How do you grip a patch of protein made largely of leucine? Leucine side chains offer no charges or hydrogen bonds, so a binder has to match their shape while also accommodating the polar groups around them. That is the problem posed by this mostly helical site on the carrier domain of aclP, a nonribosomal peptide synthetase from Aspergillus oryzae.

Target sequence: SPMEKLVGDAFRDILQLGKDVALHTHSSFRELGGHSLLQLLLATRISQGVNRQVPLYVVAQHDRIDHLAAAIDSGL

Starting nanobody: QVQLQESGGGLVQAGGSLRLSCAASAANFRRWVMGWYRQAPGKERAAAAAAPHEGGGVAADSVKGRFTISRDNAKNTVYLQMNSLKPEDTAVYYCAAFLRSNPGEEYWGQGTQVTVSS

Computed backbone of the complex, before any changes:
Amino acid sequence: SPMEKLVGDAFRDILQLGKDVALHTHSSFRELGGHSLLQLLLATRISQGVNRQVPLYVVAQHDRIDHLAAAIDSGL
Amino acid sequence: QVQLQESGGGLVQAGGSLRLSCAASAANFRRWVMGWYRQAPGKERAAAAAAPHEGGGVAADSVKGRFTISRDNAKNTVYLQMNSLKPEDTAVYYCAAFLRSNPGEEYWGQGTQVTVSS
Repeated sequence: SPMEKLVGDAFRDILQLGKDVALHTHSSFRELGGHSLLQLLLATRISQGVNRQVPLYVVAQHDRIDHLAAAIDSGL
Repeated sequence: QVQLQESGGGLVQAGGSLRLSCAASAANFRRWVMGWYRQAPGKERAAAAAAPHEGGGVAADSVKGRFTISRDNAKNTVYLQMNSLKPEDTAVYYCAAFLRSNPGEEYWGQGTQVTVSS
């Protein structure tokens, strides 16, 4: 989905993933090397992308690209 | 092993300013993502700002425009400039550090109290 693409681009940017690293809808931020401080950067990056505030707890509670995209689409 | 020591907290009147400092004892400080969190009484700890490198600081929307994070890699120090303080900014402020590695490393300071009186 478009939101899944936005989230995936943010994962790649924040985790500094090379273009050869495959991202899937089930890709996990923590499994790709993320953790709590990087989640702040992720939340900020996504908030800029969707032009509204995405709270840190939403990012912390929805670790997969698909789950986070769905949470954002539902207005969380 | 990283040790983080916050300073600069205290009591300030609403509308006032404080600058928090966090001195880090870390080899390769430049490689660490530095940040500030805060925890108000009875609330969850919340991220306030992060600085992945010099000049790259971001602040959470709740404090955007009032708080600015910066870092000085030559001094192994990160700062949080807090302006236009409000009573709801009263919290313990924690410095945090992250080294991007596998597994990633995460360290926390002991915290410094900021109290904003009306």

Every structure and binding outcome here is computed, and nothing has been measured. Numbering runs sequentially along each chain, without an antibody scheme. Each design is made from, and compared with, the best so far, called the parent.

At the start, the nanobody's framework residues Tyr37 and Ala47 touch target Leu37 and Leu40, respectively. Its CDR2 loop lies against target Leu37, Leu41 and Thr44, while CDR3 reaches Gln16, His35, Leu37 and Leu38.

What does A50L+V58N do to predicted binding?

Result: It weakens predicted binding. In the parent's CDR2, Ala50 sits against target Leu37 and Leu41, and Val58 against Thr44. The variant has no reliable pose, so its contacts are unknown. A branched leucine may fit badly, or polar asparagine may be a poor replacement for valine.

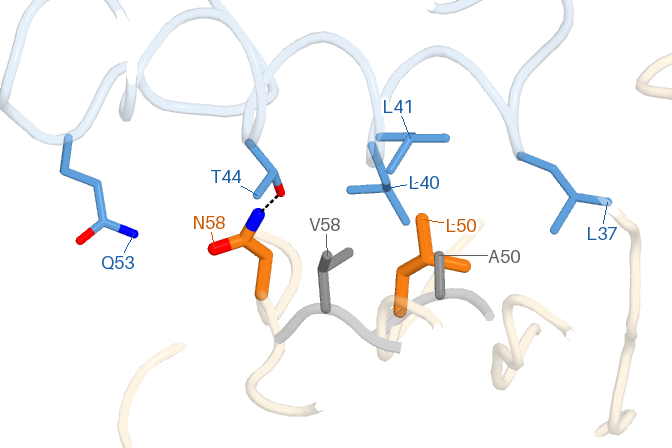
A50L+V58N near target Leu37, Leu41 and Thr44, with old side chains gray, new ones orange and target residues blue. Dashes in these pictures mark polar contacts in a single prediction; the text goes by what most predictions agree on, which may be fewer bonds.

Would V33E+G35H be expected to bind more weakly than the parent, or more strongly?

Result: More weakly, the prediction says. Both CDR1 residues originally graze target Leu37, and Val33 also brushes Leu38 and Leu41. Again the binder cannot be placed with confidence. Charge and polar bulk are plausibly unwelcome beside these leucines.

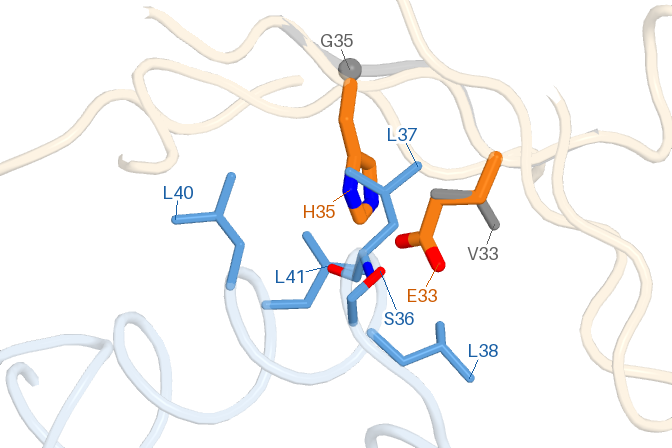
V33E+G35H laid onto the parent's pose, near target Leu37, Leu38 and Leu41.

Does R100Y do anything to computed binding at all?

Result: Not really; it is predicted to be neutral. Arg100 in CDR3 lies against target Gln16 and Leu38. Tyrosine keeps both, adds Ile14 and Leu15, and hydrogen-bonds to the Ile14 backbone. Binder His53 also reaches target Gln16, but binder Phe98 loses Leu37, which may offset the gains. The parent stays.

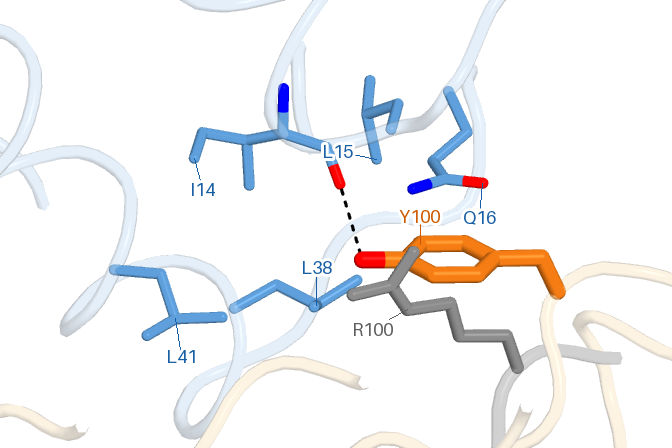
R100Y beside target Ile14, Leu15, Gln16 and Leu38.

Is E106M predicted to bind more tightly than the parent?

Result: Yes, far more tightly in the model. Glu106 in CDR3 only skims target His35, whereas methionine settles against it. A flexible, uncharged side chain is probably easier to bury here than a carboxylate. The backbone of binder Pro103 also gains a hydrogen bond to His35, and framework Asp61 meets target Pro55 and Leu56. This becomes the parent.

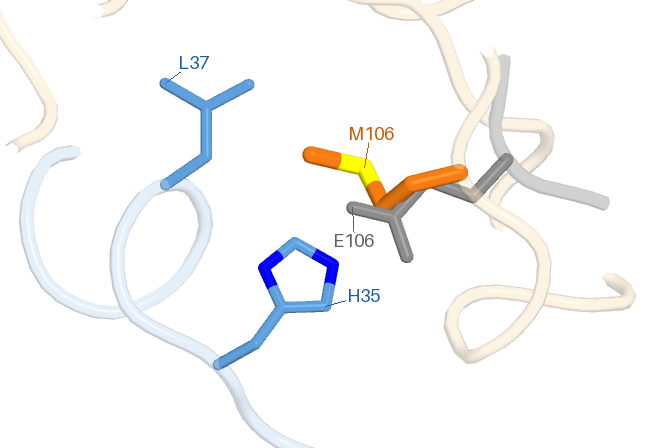
E106M near target His35 and Leu37, with the old binder laid onto the new pose.

What does P52K+G56F do to modelled binding?

Result: Predicted binding weakens. In CDR2, Pro52 rests on target Leu41, but its replacement lysine finds no lasting partner. Phe56 reaches target Thr44, where glycine had no steady contact. Binder Pro103 gains target Leu38, while Arg100 loses a hydrogen bond to the target's Ile14 backbone. The new packing apparently fails to cover the losses.

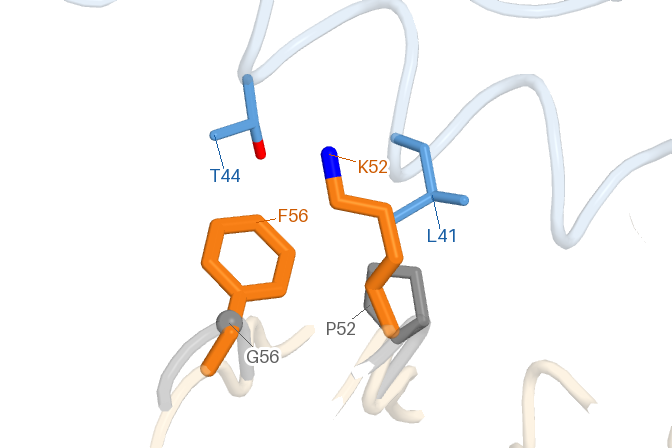
P52K+G56F near target Leu41 and Thr44.

Would P52K+F98Y be predicted to bind more weakly than the parent, or more strongly?

Result: More weakly, most likely. Lys52 keeps proline's contact with target Leu41 and forms a salt bridge with Asp13. Tyr98 retains target His35 and Leu38 but gives up Leu37, which binder Met106 picks up. Binder Asp61 leaves target Pro55 and Leu56, and Arg100 loses its bond to the Ile14 backbone. A new salt bridge does not guarantee a net gain.

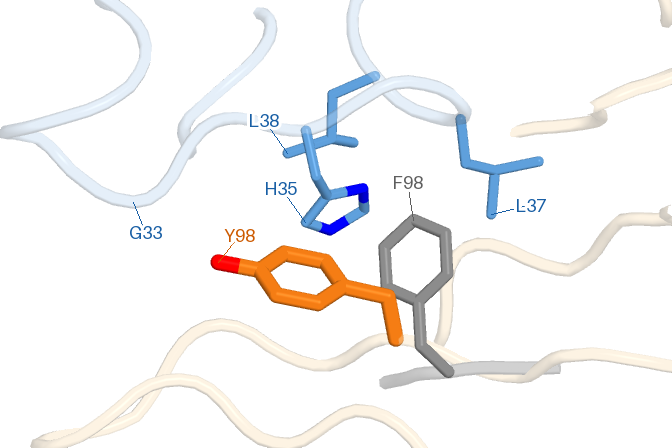
The F98Y substitution beside target His35, Leu37 and Leu38.

Does V33G+A50F do anything to modelled binding at all?

Result: Not really; predicted binding is level. Gly33 gives up valine's light touch on target Leu41, while Phe50 adds Leu38 to alanine's Leu37 and Leu41. Binder Ala47, Val58 and Arg100 gain packing, but Tyr37 loses its hydrogen bond to the target's Leu37 backbone and Asp61 leaves Pro55 and Leu56. Position 50 can evidently hold a ring, perhaps because glycine makes room. The parent stays.

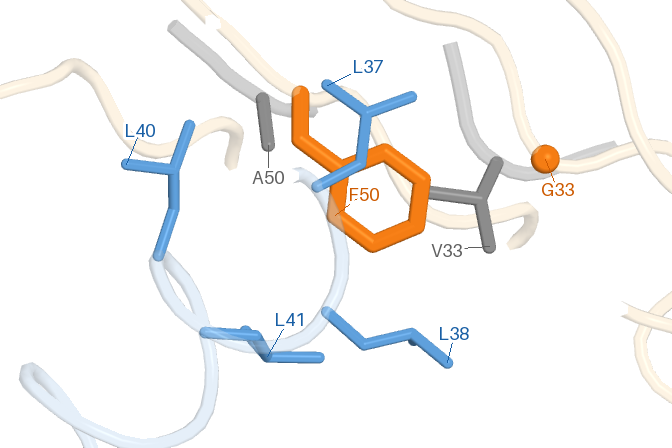
V33G+A50F against target Leu37, Leu38 and Leu41.

Is G56F alone expected to bind more tightly than the parent?

Result: No, it is predicted to bind less tightly. Neither glycine nor phenylalanine holds a contact with the target, and binder Asp61 gains a hydrogen bond to the backbone of target Tyr57. The contacts do not explain the decline, though here the loop gives up flexibility without burying its new ring against the target.

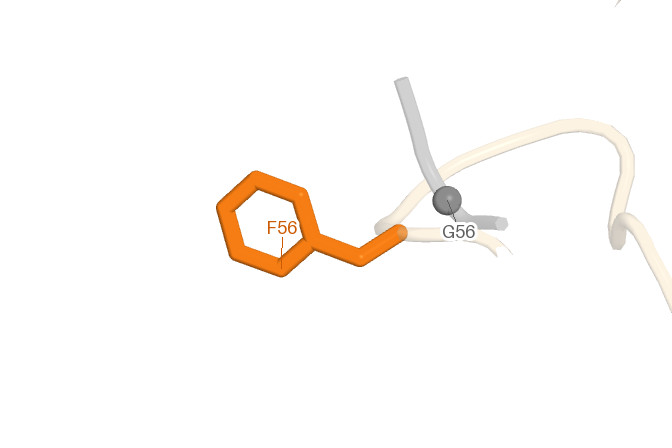
G56F, with no target residue close enough to draw.

What does P52G+P103I do to computed binding?

Result: It is predicted to weaken it. Gly52 only brushes target Leu41, where proline packed, and Ile103 lacks proline's backbone hydrogen bond to target His35. Binder Val33 gains target Leu37, Leu38 and Leu41, while Phe98 loses Leu37. Removing both prolines may also loosen the loops.

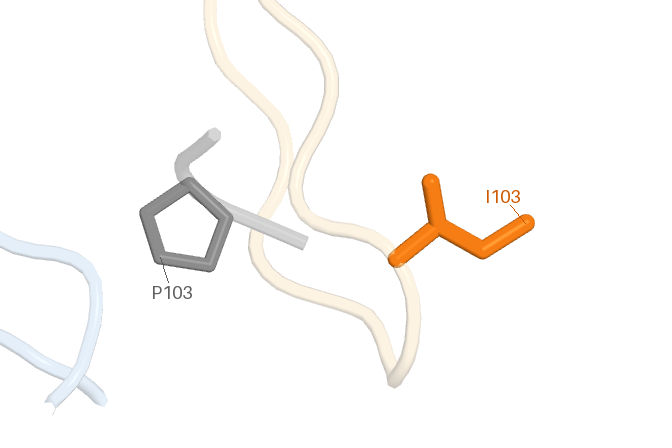
The P103I substitution, with the old binder laid onto the new pose and no target residue close enough to draw.

Would V58A+F98Y be expected to bind more weakly than the parent, or more strongly?

Result: More strongly, according to the prediction. Ala58 keeps target Leu40 and trades Thr44 for Leu41, while Tyr98 again holds His35 and Leu38 without Leu37. Binder Ala47 and Ala50 gain target Leu40 and Val33 gains Leu37, although Pro103 loses its bond to His35. The smaller residue at 58 may let the helix nestle closer, but neither substitution is tested alone. Both carry forward.

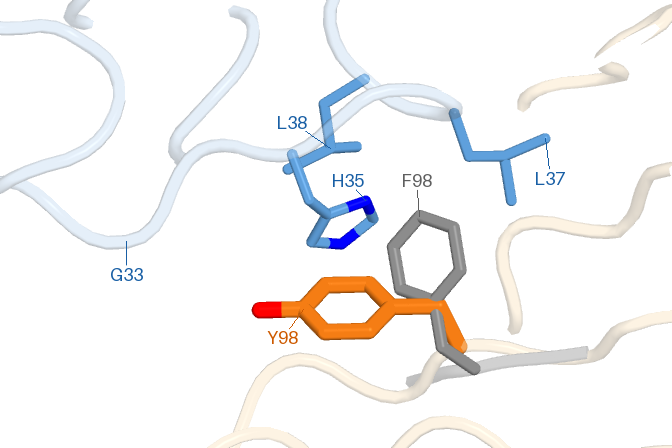
The F98Y substitution near target Gly33, His35, Leu37 and Leu38.

Does R100W do anything to predicted binding at all?

Result: Not really; computed binding holds steady. Like arginine, tryptophan lies against target Gln16 and hydrogen-bonds to the Ile14 backbone, and it adds Leu15 and Leu38. As with tyrosine, extra aromatic packing here brings no clear benefit, so Arg100 stays.

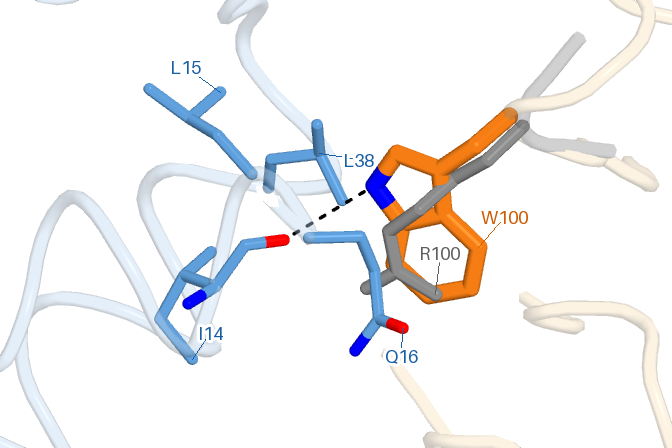
R100W beside target Ile14, Leu15, Gln16 and Leu38.

Is E54P+A58V predicted to bind more tightly than the parent?

Result: No, far less tightly in the prediction. Position 54 in CDR2 has no steady target contact as either residue. Restoring Val58 keeps target Leu40 but swaps Leu41 back for Thr44. Valine may hold the helix away, or proline may distort the loop; the small contact change alone does not explain so large a drop.

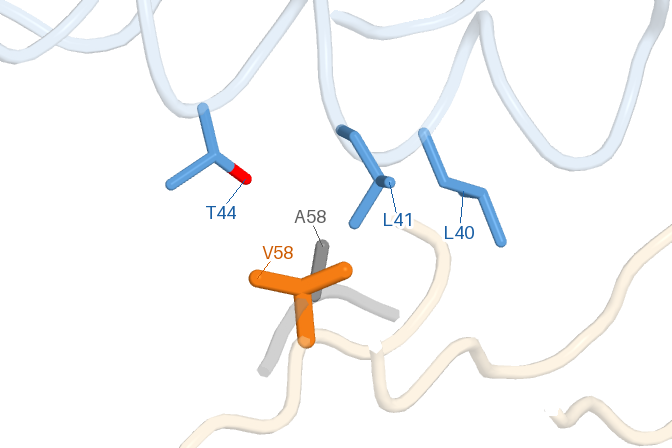
The A58V substitution near target Leu40, Leu41 and Thr44.

What does P52K+G56F do to modelled binding in the current parent?

Result: It strengthens predicted binding. Lys52 keeps proline's target Leu41 contact, adds Ile14 and forms a salt bridge with Asp13. Where glycine had no partner, Phe56 lies across target Ile14, Leu41, Thr44 and Arg45. Binder Arg100 gains target Leu17 and a hydrogen bond to the Leu32 backbone, and Ala47 gains Leu37. Binder Val33 loses Leu37, and Asp61 leaves Pro55 and Leu56.

This same pair fared worse before V58A+F98Y, which suggests that those substitutions help position CDR2 to use its larger side chains. This is the new parent.

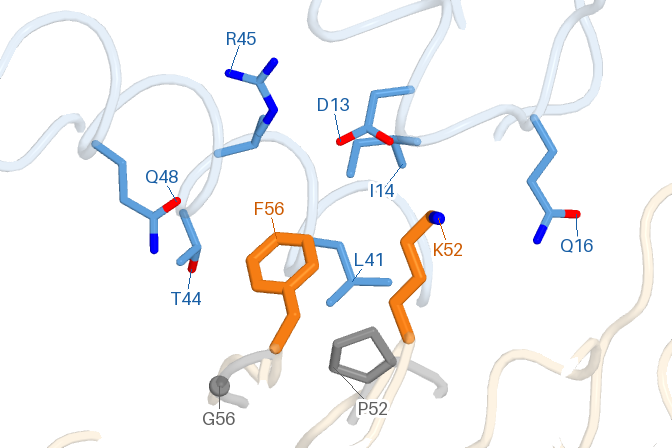
P52K+G56F among target Asp13, Ile14, Leu41, Thr44 and Arg45.

Would V33I+Y98L be expected to bind more weakly than the parent, or more strongly?

Result: More weakly, by prediction. Ile33 adds target Leu41 to valine's Leu38. Leu98 keeps Leu38 but loses tyrosine's packing on target His35 and its hydrogen bond to the Gly33 backbone. Binder Tyr37 and Arg100 also lose their bonds to the target backbone at Leu37 and Leu32, and Arg100 leaves Leu17. Extra hydrocarbon seems a poor trade for these anchors.

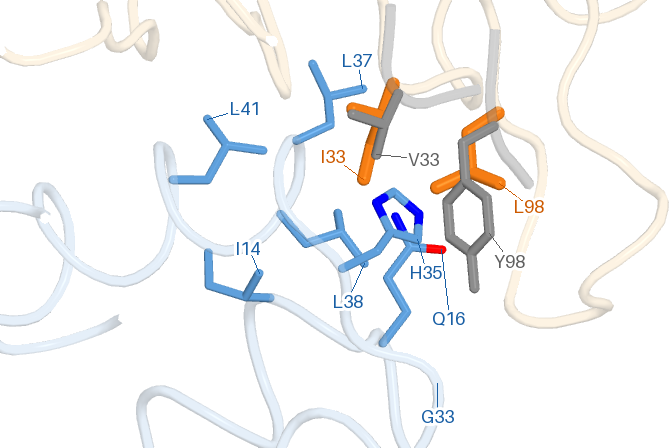
V33I+Y98L near target Gly33, His35, Leu38 and Leu41.

Does A59V do anything to computed binding at all?

Result: Yes, it is predicted to strengthen it. Alanine and valine at this CDR2 position both just graze target Leu40, so contacts do not explain the gain. Valine favors extended backbones and might steady the strand. It carries forward.

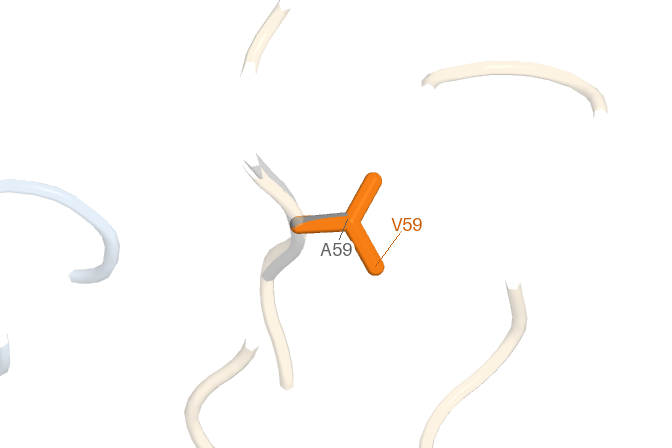
A59V, with no target residue close enough to draw.

Is G35P+F56L predicted to bind more tightly than the parent?

Result: No, it is expected to bind far less tightly. The parent's Gly35 skims target Leu37, and its Phe56 covers Ile14, Leu41, Thr44 and Arg45. The variant yields no trustworthy pose. Proline could disrupt the strand at 35, leucine may not replace the broad ring at 56, or both may contribute.

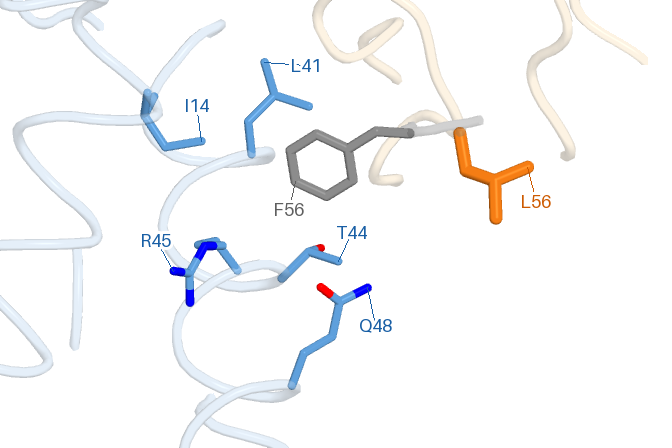
The F56L substitution laid onto the parent's pose, near target Ile14, Leu41, Thr44 and Arg45.

What does H53T+P103N do to modelled binding?

Result: Predicted binding strengthens. Neither position, in CDR2 and CDR3 respectively, holds a target contact before or after. The backbone of binder Arg100 gains a hydrogen bond to target Gln16, while Tyr98 loses its bond to Gly33. That exchange does not clearly explain the gain, which may come from loop shape. Both substitutions are kept.

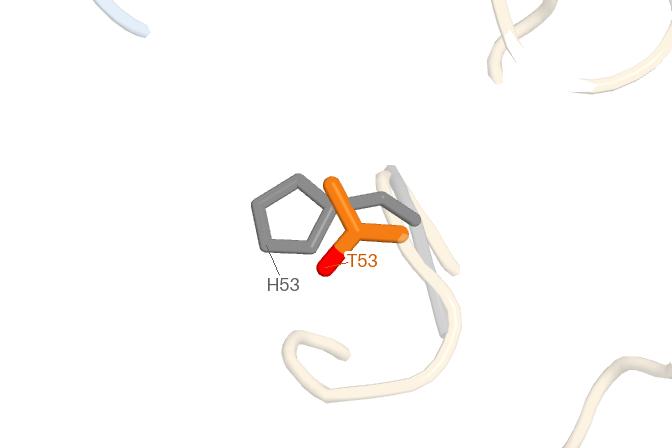
The H53T substitution, with no target residue close enough to draw.

This last design is the best overall, with a confidently modelled interface and far better predicted binding than the start. It carries P52K+H53T+G56F+V58A+A59V+F98Y+P103N+E106M.

Final nanobody: QVQLQESGGGLVQAGGSLRLSCAASAANFRRWVMGWYRQAPGKERAAAAAAKTEGFGAVADSVKGRFTISRDNAKNTVYLQMNSLKPEDTAVYYCAAYLRSNNGEMYWGQGTQVTVSS

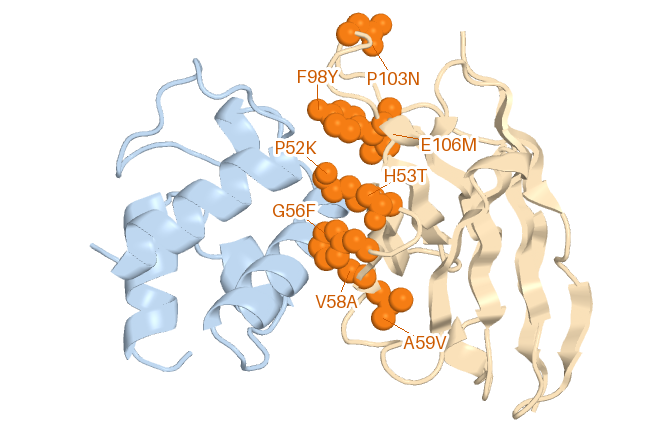
The final complex, with the target pale blue, the binder pale orange and side chains that differ from the start as orange spheres.

So what does this target want? The predictions favor a compact, nonpolar surface over its Leu37, Leu38, Leu40 and Leu41, supplied by binder Val33, Ala47, Ala50 and Ala58. Framework Tyr37 adds packing and hydrogen bonds at target Ser36 and Leu37, while Asp61 and Lys64 bond to the target's Leu56 backbone and Gln53.

Larger side chains belong around that center. The clearest single gain is methionine at binder position 106, against target His35, which Tyr98 also covers. With Ala58 and Tyr98 in place, the predictions favor lysine at 52 to meet target Asp13, together with phenylalanine at 56 to span Ile14, Leu41, Thr44 and Arg45. Position 100, by target Gln16, accepts arginine, tyrosine or tryptophan about equally. Val59, Thr53 and Asn103 appear to help indirectly.

The predictions argue against charged or polar bulk at binder positions 33 and 35, proline at 35 or 54, and leucine in place of the rings at 56 and 98, though each warning comes from paired substitutions. They also discourage adding a large side chain before the surrounding loop can bring it onto the target.